The nanobody covered a largely helical face of a PRD domain-containing protein from Vibrionaceae, along with an adjoining loop. This surface mixed exposed hydrophobic side chains with polar and acidic ones. Nothing was tested at the bench: the structures and all effects on binding were computed predictions.

Target sequence: MISQVAHDGTVKAVDLLVSEWQLDTSTEQLQMAMTHLARATDRILSDQPITQGLDEDILAEIISDDDFPVIQATNRQILGGFGIEQAPDAENTFFLSNLFSLYCAK

Starting nanobody: EVQLVESGGGLVQTGGSLRLSCTASGSISILYVMGWYRQVPGTQYELVAGIIGETRTLYEDSVKGRFTISRDNAKNTLYLQMNSLKPEDTGMYYCAGSPRGSNTKSWGQGTQVTVSS

The two are predicted to dock like this:
């Protein structure tokens, strides 16, 4: 069960990714990423964020990738749709990994 | 809880190839971020190759073009194809994986790769 805010923000995220990255809404990869986004933003909004993020070596490779500026910009835009200006660090690393994987699949 | 078991290591000449396998107990699809790590005795572990989801791959610079990571969810297996092997590639190779949104890693026991000059 997710909140109305998480639902609405997730719909906006899907719309953005379809329009900007031309992703197929029927894929399991997009559906699982959006389910995680909804649940993670609910944690953030109820002040219960996770505290341990993505593997630091994996994160370092993501941050150094040529695609990272697009990933980071898109992540900020999506989180804005939930009213989240700055996500807790640990949660944010998993948002970045979701988008990083989705961007390759577009 | 997923348990991982590596295989495919061995002794090979410089320029040779090996294919490492990492087989999961239960469904490997629960693991979203997977990777191969290696350690030479007396050194720290280093990420060799990673895969996020089913298709997005990442490689350490020293192995780019020579190693290929892949996963086959139907076979519950993660692979590392290692070509053009060098003595510097010698080490214990481990596979590891984490579910989406979690840093709780499942680790294998490791498989030894030795590249002779």
């Amino acid at each position: 069960m997710i909140s109305q805010v998480a639902h609405d923000g997730t719909v906006k995220a899907v719309d953005l990714l379809v329009s900007e990255w031309q992703l197929d809404t029927s894929t399991e990869q997009l559906q699982m990423a959006m389910t995680h986004l909804a649940r993670a933003t609910d944690r953030i909004l109820s002040d219960q964020p996770i505290t341990q993020g993505l593997d630091e070596d994996i994160l370092a490779e993501i941050i150094s990738d040529d695609d990272f500026p697009v990933i980071q910009a898109t992540n900020r835009q999506i989180l804005g749709g939930f009213g989240i200006e700055q996500a807790p660090d640990a949660e944010n690393t998993f948002f970045l990994s979701n988008l990083f994987s989705l961007y390759c699949a577009k | 809880e997923v348990q991982l078991v590596e295989s495919g290591g061995g002794l090979v000449q410089t320029g040779g190839s090996l294919r490492l396998s990492c087989t999961a107990s239960g469904s490997i699809s629960i693991l979203y971020v997977m990777g191969w790590y290696r350690q030479v005795p007396g050194t720290q572990y280093e990420l060799v190759a990673g895969i996020i989801g089913e298709t997005r791959t990442l490689y350490e610079d020293s192995v780019k073009g020579r190693f290929t990571i892949s996963r086959d969810n139907a076979k519950n297996t993660l692979y590392l194809q290692m070509n053009s092997l060098k003595p510097e590639d010698t080490g214990m190779y481990y596979c590891a994986g984490s579910p989406r949104g979690s840093n709780t890693k499942s680790w294998g026991q490791g498989t030894q790769v030795t590249v002779s000059s």

Numbering runs sequentially along each chain, without an antibody scheme. Each design added a mutation to the template, meaning the best nanobody up to that point.

## Design 1: Asn103→Ser

Asn103, in CDR3, lay against target Gln52 and hydrogen-bonded to it and to the backbone of target Gly53. The serine version was superior by the score and became the template. Serine kept only the Gln52 interactions, while nanobody Ile52 picked up target Ser97. A smaller polar group may have let the loop settle more comfortably.

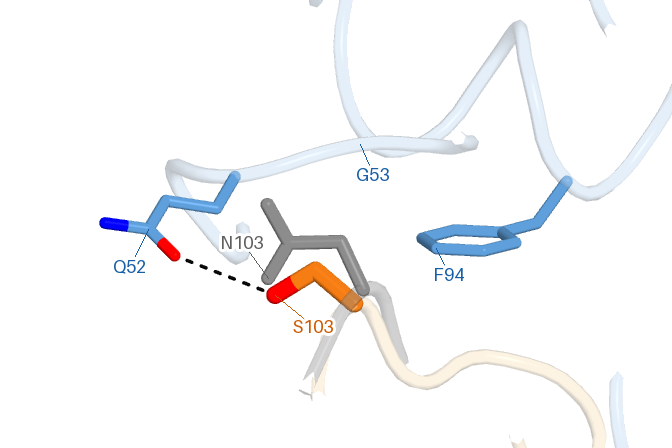
Asn103→Ser near target Gln52 and Gly53, with the old side chain gray, the new one orange and target residues blue. The close-ups each come from a single predicted structure, whose polar contacts are dashed; a bond that most other predictions lack is treated as absent in the text.

## Design 2: Arg56→Lys

In CDR2, Arg56 formed salt bridges to target Asp65 and Asp67, bonded to the backbone of Phe100 and rested on Phe100, Ser101 and Cys104. Lysine proved superior by the score and was carried forward. It retained Asp65, Phe100 and Cys104, and neighboring nanobody Thr55 gained hydrogen bonds to target Ser101. The slimmer cation probably made room for that approach.

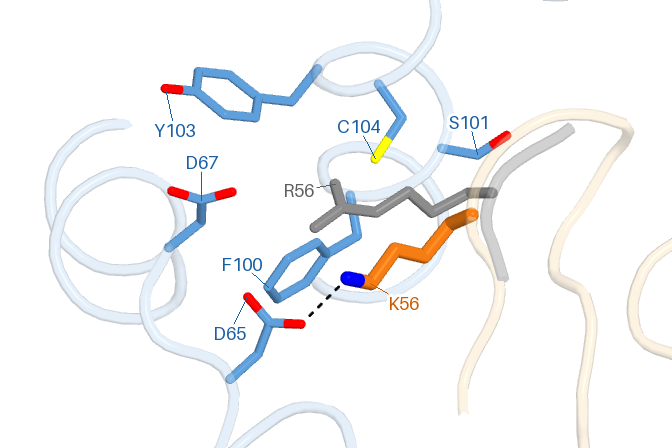
Arg56→Lys beside target Asp65, Asp67, Phe100 and Cys104.

## Design 3: Lys56→Pro

Proline replaced the lysine that paired with target Asp65 and lay across Phe100 and Cys104. By the score, the result was far inferior. Proline found no stable partner, the nanobody shifted, and its Tyr37 lost a hydrogen bond to target Asp55. Removing the charge and constraining the backbone could both have contributed.

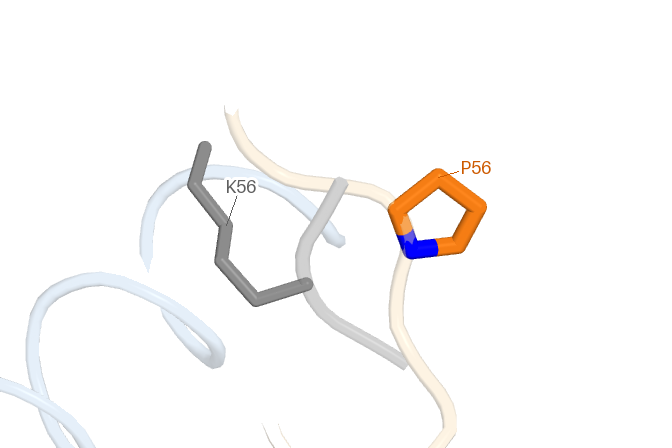
Lys56→Pro, with the old nanobody superimposed on the new pose and no target residue near enough to draw.

## Design 4: Gly53→Ser

Gly53 of CDR2 only grazed target Ser101. Serine here was inferior by the score. It reached target Gln29 with a hydrogen bond, but nanobody Ile52 lost its backbone bond to Ser101, suggesting that even a small side chain disturbed this loop.

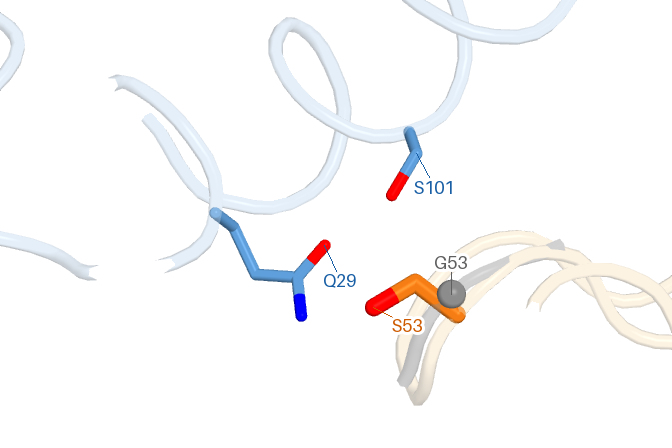
Gly53→Ser with target Gln29 and Ser101.

## Design 5: Ser102→Val

Ser102, in CDR3, made marginal contact with target Phe94. Valine left the score essentially unchanged and was not kept. It scarcely met the ring either, so the added hydrophobic surface apparently had little to bury against.

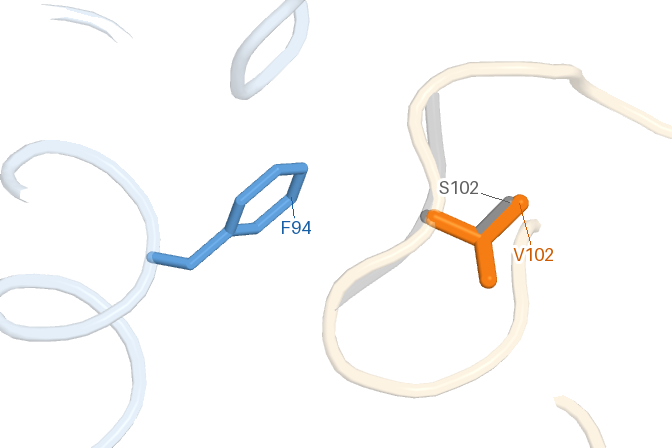
Ser102→Val near target Phe94.

## Design 6: Ser103→Thr

Nanobody Ser103, which touched and hydrogen-bonded to target Gln52, gained a methyl group. The score placed this design far below the template. Threonine preserved the bond and added packing on target Gly53, so the contacts did not explain the drop. Its branching may have been awkward for the loop.

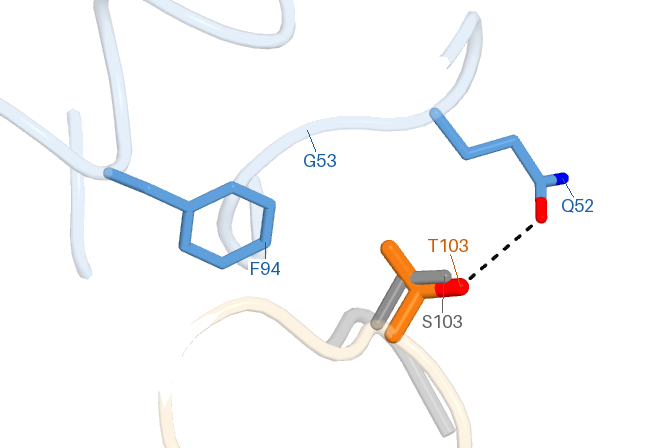
Ser103→Thr beside target Gln52, Gly53 and Phe94.

## Design 7: Gly50→Asn

Gly50, at the base of CDR2, just brushed target Ile58. Asparagine was markedly inferior by the score. It packed on Ile58, but nanobody Val33 and Leu58 both lost that residue, and Val33 also left target Leu54. The polar amide seemed to intrude on a hydrophobic cluster.

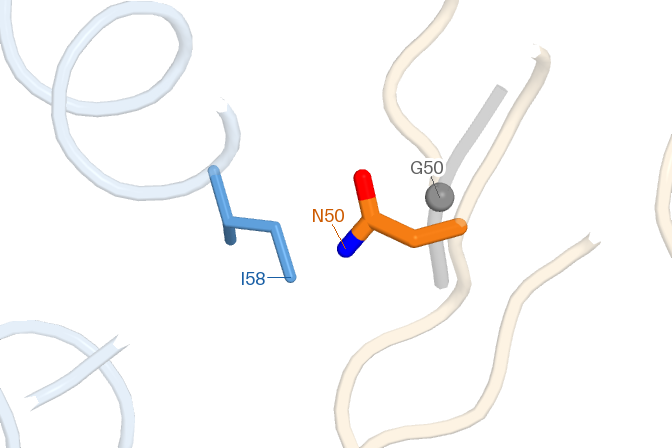
Gly50→Asn against target Ile58.

## Design 8: Tyr32→Phe

In this template, CDR1 Tyr32 made only glancing contact with target Gln29, Ser97, Asn98 and Ser101. Removing its hydroxyl gave a design superior by the score, which became the new template. Phenylalanine packed against Ser97, Asn98 and Ser101. Presumably the bare ring could sit closer to the helix, with no hydroxyl to accommodate.

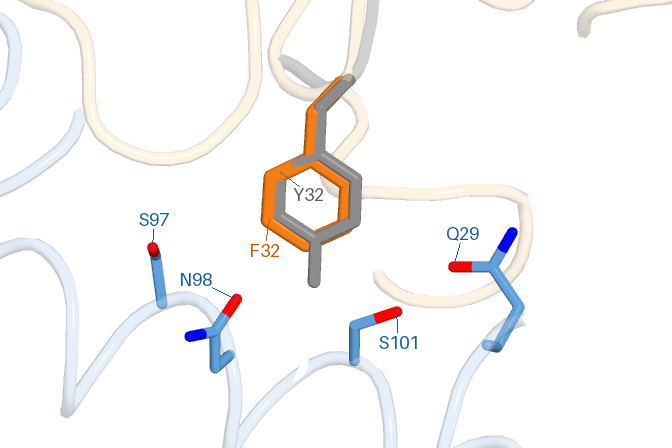
Tyr32→Phe with target Gln29, Ser97, Asn98 and Ser101.

## Design 9: Ser103→Asp

Nanobody Ser103, now simply resting on target Gln52, was given a negative charge. The design came out far inferior by the score. The pose moved, with aspartate bonding to target His36 and pairing with Arg43, but also approaching the like-charged Glu91. Nanobody Phe32 lost target Ser97 and Asn98, so the new salt bridge appeared to come at the expense of existing packing.

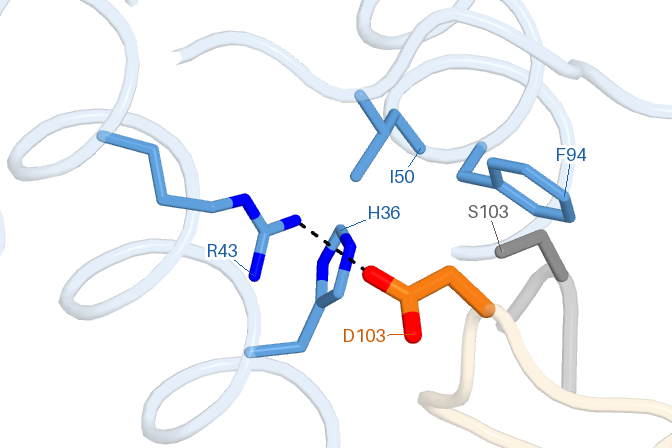
Ser103→Asp near target His36, Arg43, Ile50 and Phe94, with the old nanobody overlaid on the new pose.

## Design 10: Lys56→Pro with Phe32 present

Lys56 still met target Asp65, Phe100 and Cys104 when proline was introduced into the newer template. This was inferior by the score. Proline packed on Phe100 and Cys104 this time, but the salt bridge vanished, as did the bond from nanobody Thr55 to the target Ser101 backbone. Packing alone evidently could not replace a flexible, charged side chain.

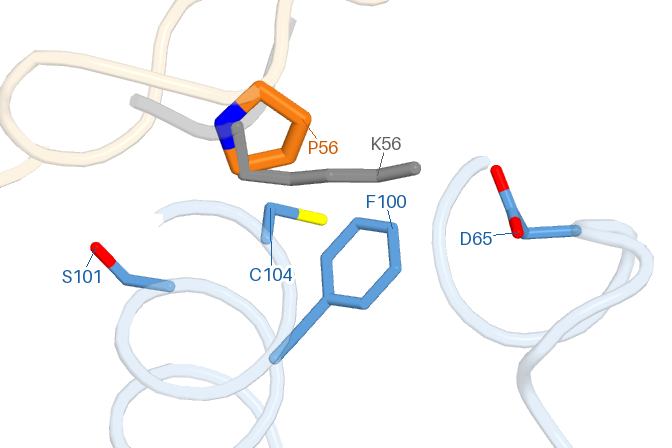
Lys56→Pro beside target Asp65, Phe100, Ser101 and Cys104.

## Design 11: Phe32→Asp

Aspartate took the place of the CDR1 ring lying on target Ser97, Asn98 and Ser101. The score judged it greatly inferior. It hardly reached Ser97 and Asn98, and nanobody Arg100 lost its bond to target Gln29. Though polar, this patch seemed to favor a broad nonpolar cover over a short carboxylate.

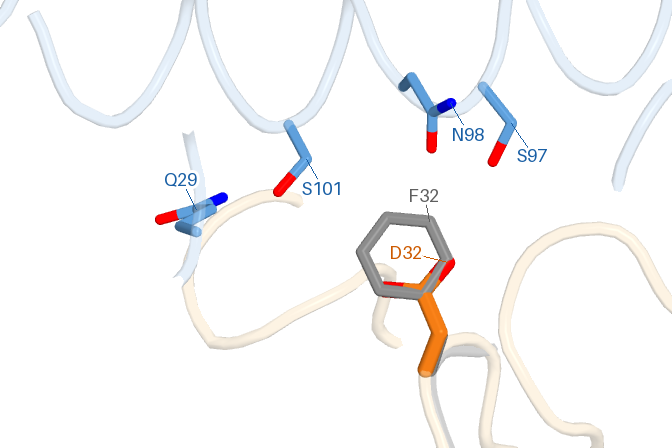
Phe32→Asp facing target Ser97, Asn98 and Ser101.

## Design 12: Gly53→Leu

Nanobody Gly53, at the edge of contact with target Ser101, received a bulky side chain. Leucine was far inferior by the score. It leaned on target Gln29, while nanobody Phe32, Val33 and Ile52 lost target Asn98, Leu54 and Ser97, respectively. Together with the serine result, this suggested a tight spot or a backbone shape best suited to glycine.

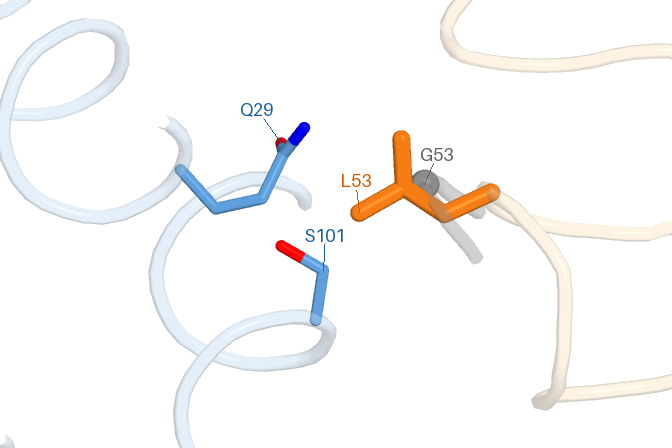
Gly53→Leu near target Gln29 and Ser101.

## Design 13: Leu58→His

Leu58 of CDR2 lay against target Glu61. With histidine, the design was much inferior by the score. The ring kept that contact and added a hydrogen bond, but nanobody Val33, Leu47 and Ile52 each lost a target contact. An exposed polar bond was probably poor compensation for the disturbed packing.

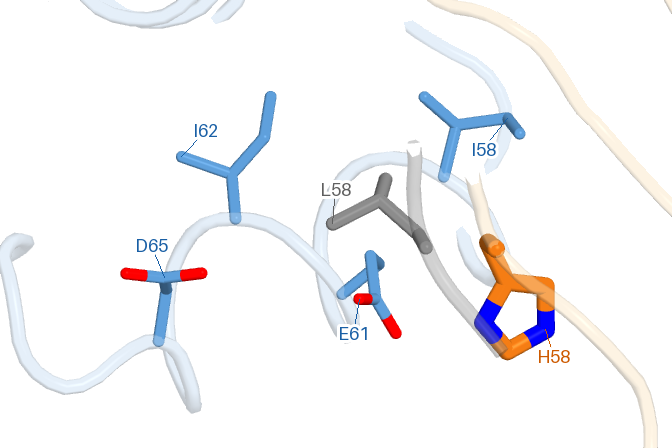
Leu58→His among target Ile58, Glu61, Ile62 and Asp65.

## Design 14: Glu54→Met

CDR2 Glu54 skimmed target Gln29 and Ser101. By the score, methionine was about level with the template, which stayed in place. It barely reached Ser101, consistent with a side chain left mostly in solvent.

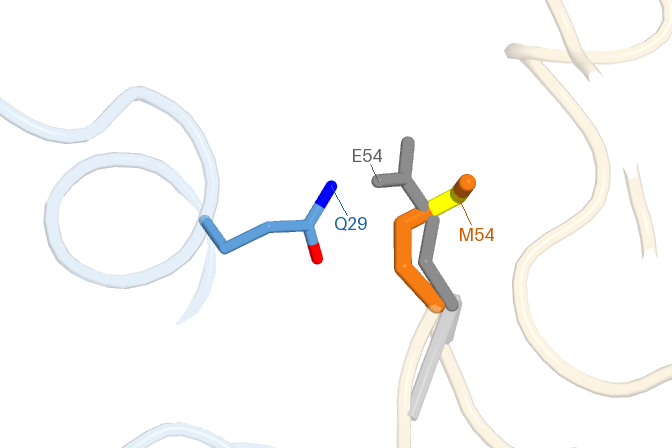
Glu54→Met near target Gln29.

## Design 15: Phe32→Trp

The nanobody ring covering target Ser97, Asn98 and Ser101 was enlarged to an indole. Tryptophan turned out inferior by the score. It covered the same residues, while nanobody Arg100 lost target Ala33. The extra bulk may have crowded CDR3 without finding new surface of its own.

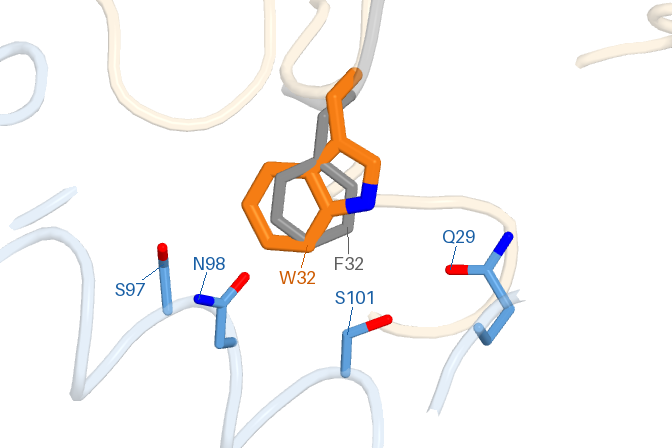
Phe32→Trp over target Ser97, Asn98 and Ser101.

## Design 16: Arg100→Ile

Arg100, in CDR3, hydrogen-bonded to target Gln29 and Asn98 and stretched along Met32, Ala33 and His36. Isoleucine was far inferior by the score. It packed on much of that site, but the hydrogen bonds and the His36 contact disappeared and the pose shifted. The site likely needed arginine's reach and polar tip.

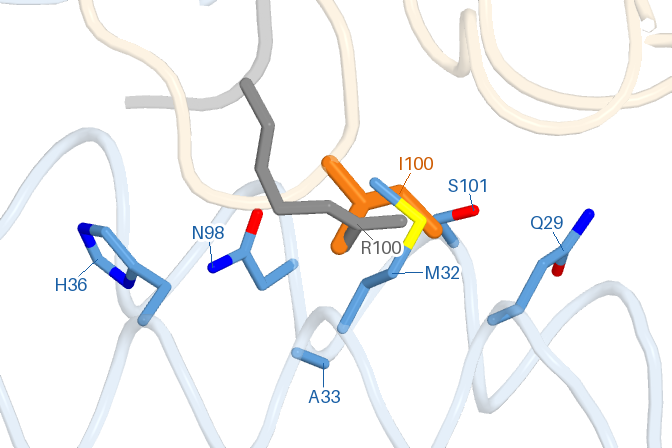
Arg100→Ile amid target Gln29, Met32, Ala33, His36 and Asn98.

## Design 17: Arg100→Gly

The same nanobody arginine, spanning target Gln29, Met32, Ala33, His36 and Asn98, was stripped to glycine. A large fall in the score followed. Glycine barely engaged the site, and the nanobody moved, with its Ser27 and Ser29 bonding to target Glu28. This supported a role for arginine in anchoring the pose.

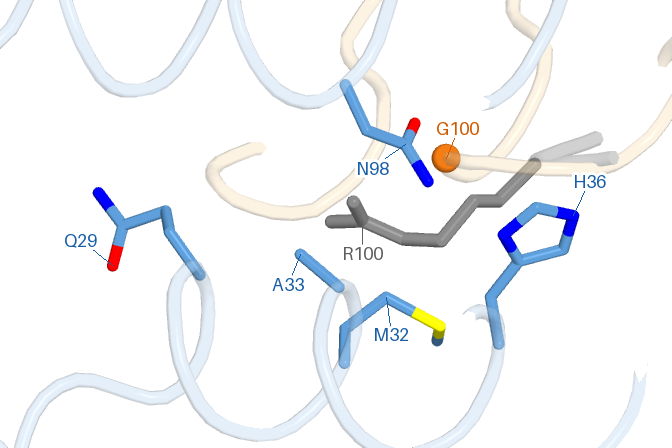
Arg100→Gly with target Gln29, Met32, Ala33, His36 and Asn98.

## Design 18: Glu54→Asp

Nanobody Glu54, loosely adjacent to target Gln29 and Ser101, was shortened by one carbon. The score was much the same, and the template was retained. Aspartate made equally faint contacts, so neither length nor charge seemed to matter much here.

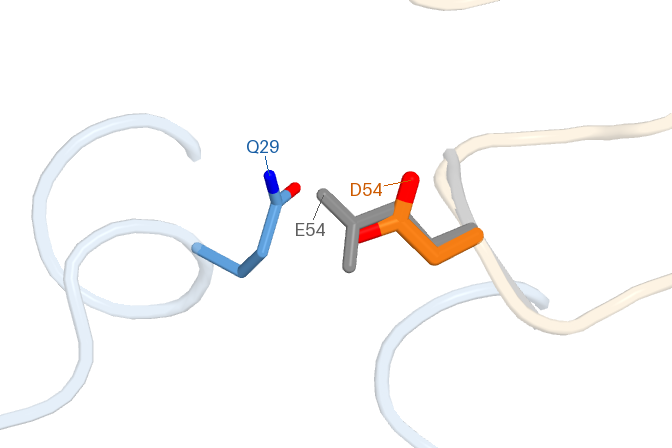
Glu54→Asp near target Gln29.

## The resulting nanobody

Design 8 was the best overall, combining Asn103→Ser, Arg56→Lys and Tyr32→Phe. It was far superior to the start by the score, and its interface was predicted with confidence.

Final nanobody: EVQLVESGGGLVQTGGSLRLSCTASGSISILFVMGWYRQVPGTQYELVAGIIGETKTLYEDSVKGRFTISRDNAKNTLYLQMNSLKPEDTGMYYCAGSPRGSSTKSWGQGTQVTVSS

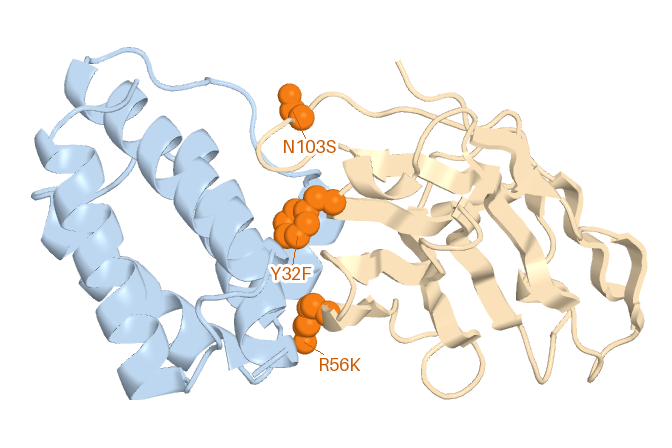
The final complex, with the target pale blue, the nanobody pale orange and the side chains that differ from the start as orange spheres.

## What the target wanted

The predictions favored a long, hydrogen-bonding arginine at nanobody position 100, bridging target Gln29 and Asn98 while lying along Met32, Ala33 and His36. At nanobody position 32 they favored phenylalanine over target Ser97, Asn98 and Ser101, ahead of tyrosine, tryptophan or aspartate. Position 56 did best with lysine, reaching target Asp65 across Phe100 and Cys104, and position 103 with a small, neutral, unbranched serine beside target Gln52.

Nanobody Val33, Leu47 and Ile52 supplied hydrophobic packing around target Leu54, Ile58 and Ile62. Nanobody Tyr37 and Lys105 held target Asp55, and Thr55 bonded to target Ser101. None of these was mutated, so their importance rested on the modelled contacts alone.

The predictions argued against side chains at nanobody Gly50 and Gly53, proline at 56 and histidine in place of Leu58, while positions 54 and 102 tolerated the changes tried. A new hydrogen bond or salt bridge was no guide by itself: the favored mutations were modest trims that let the side chain or a neighbor pack against the target.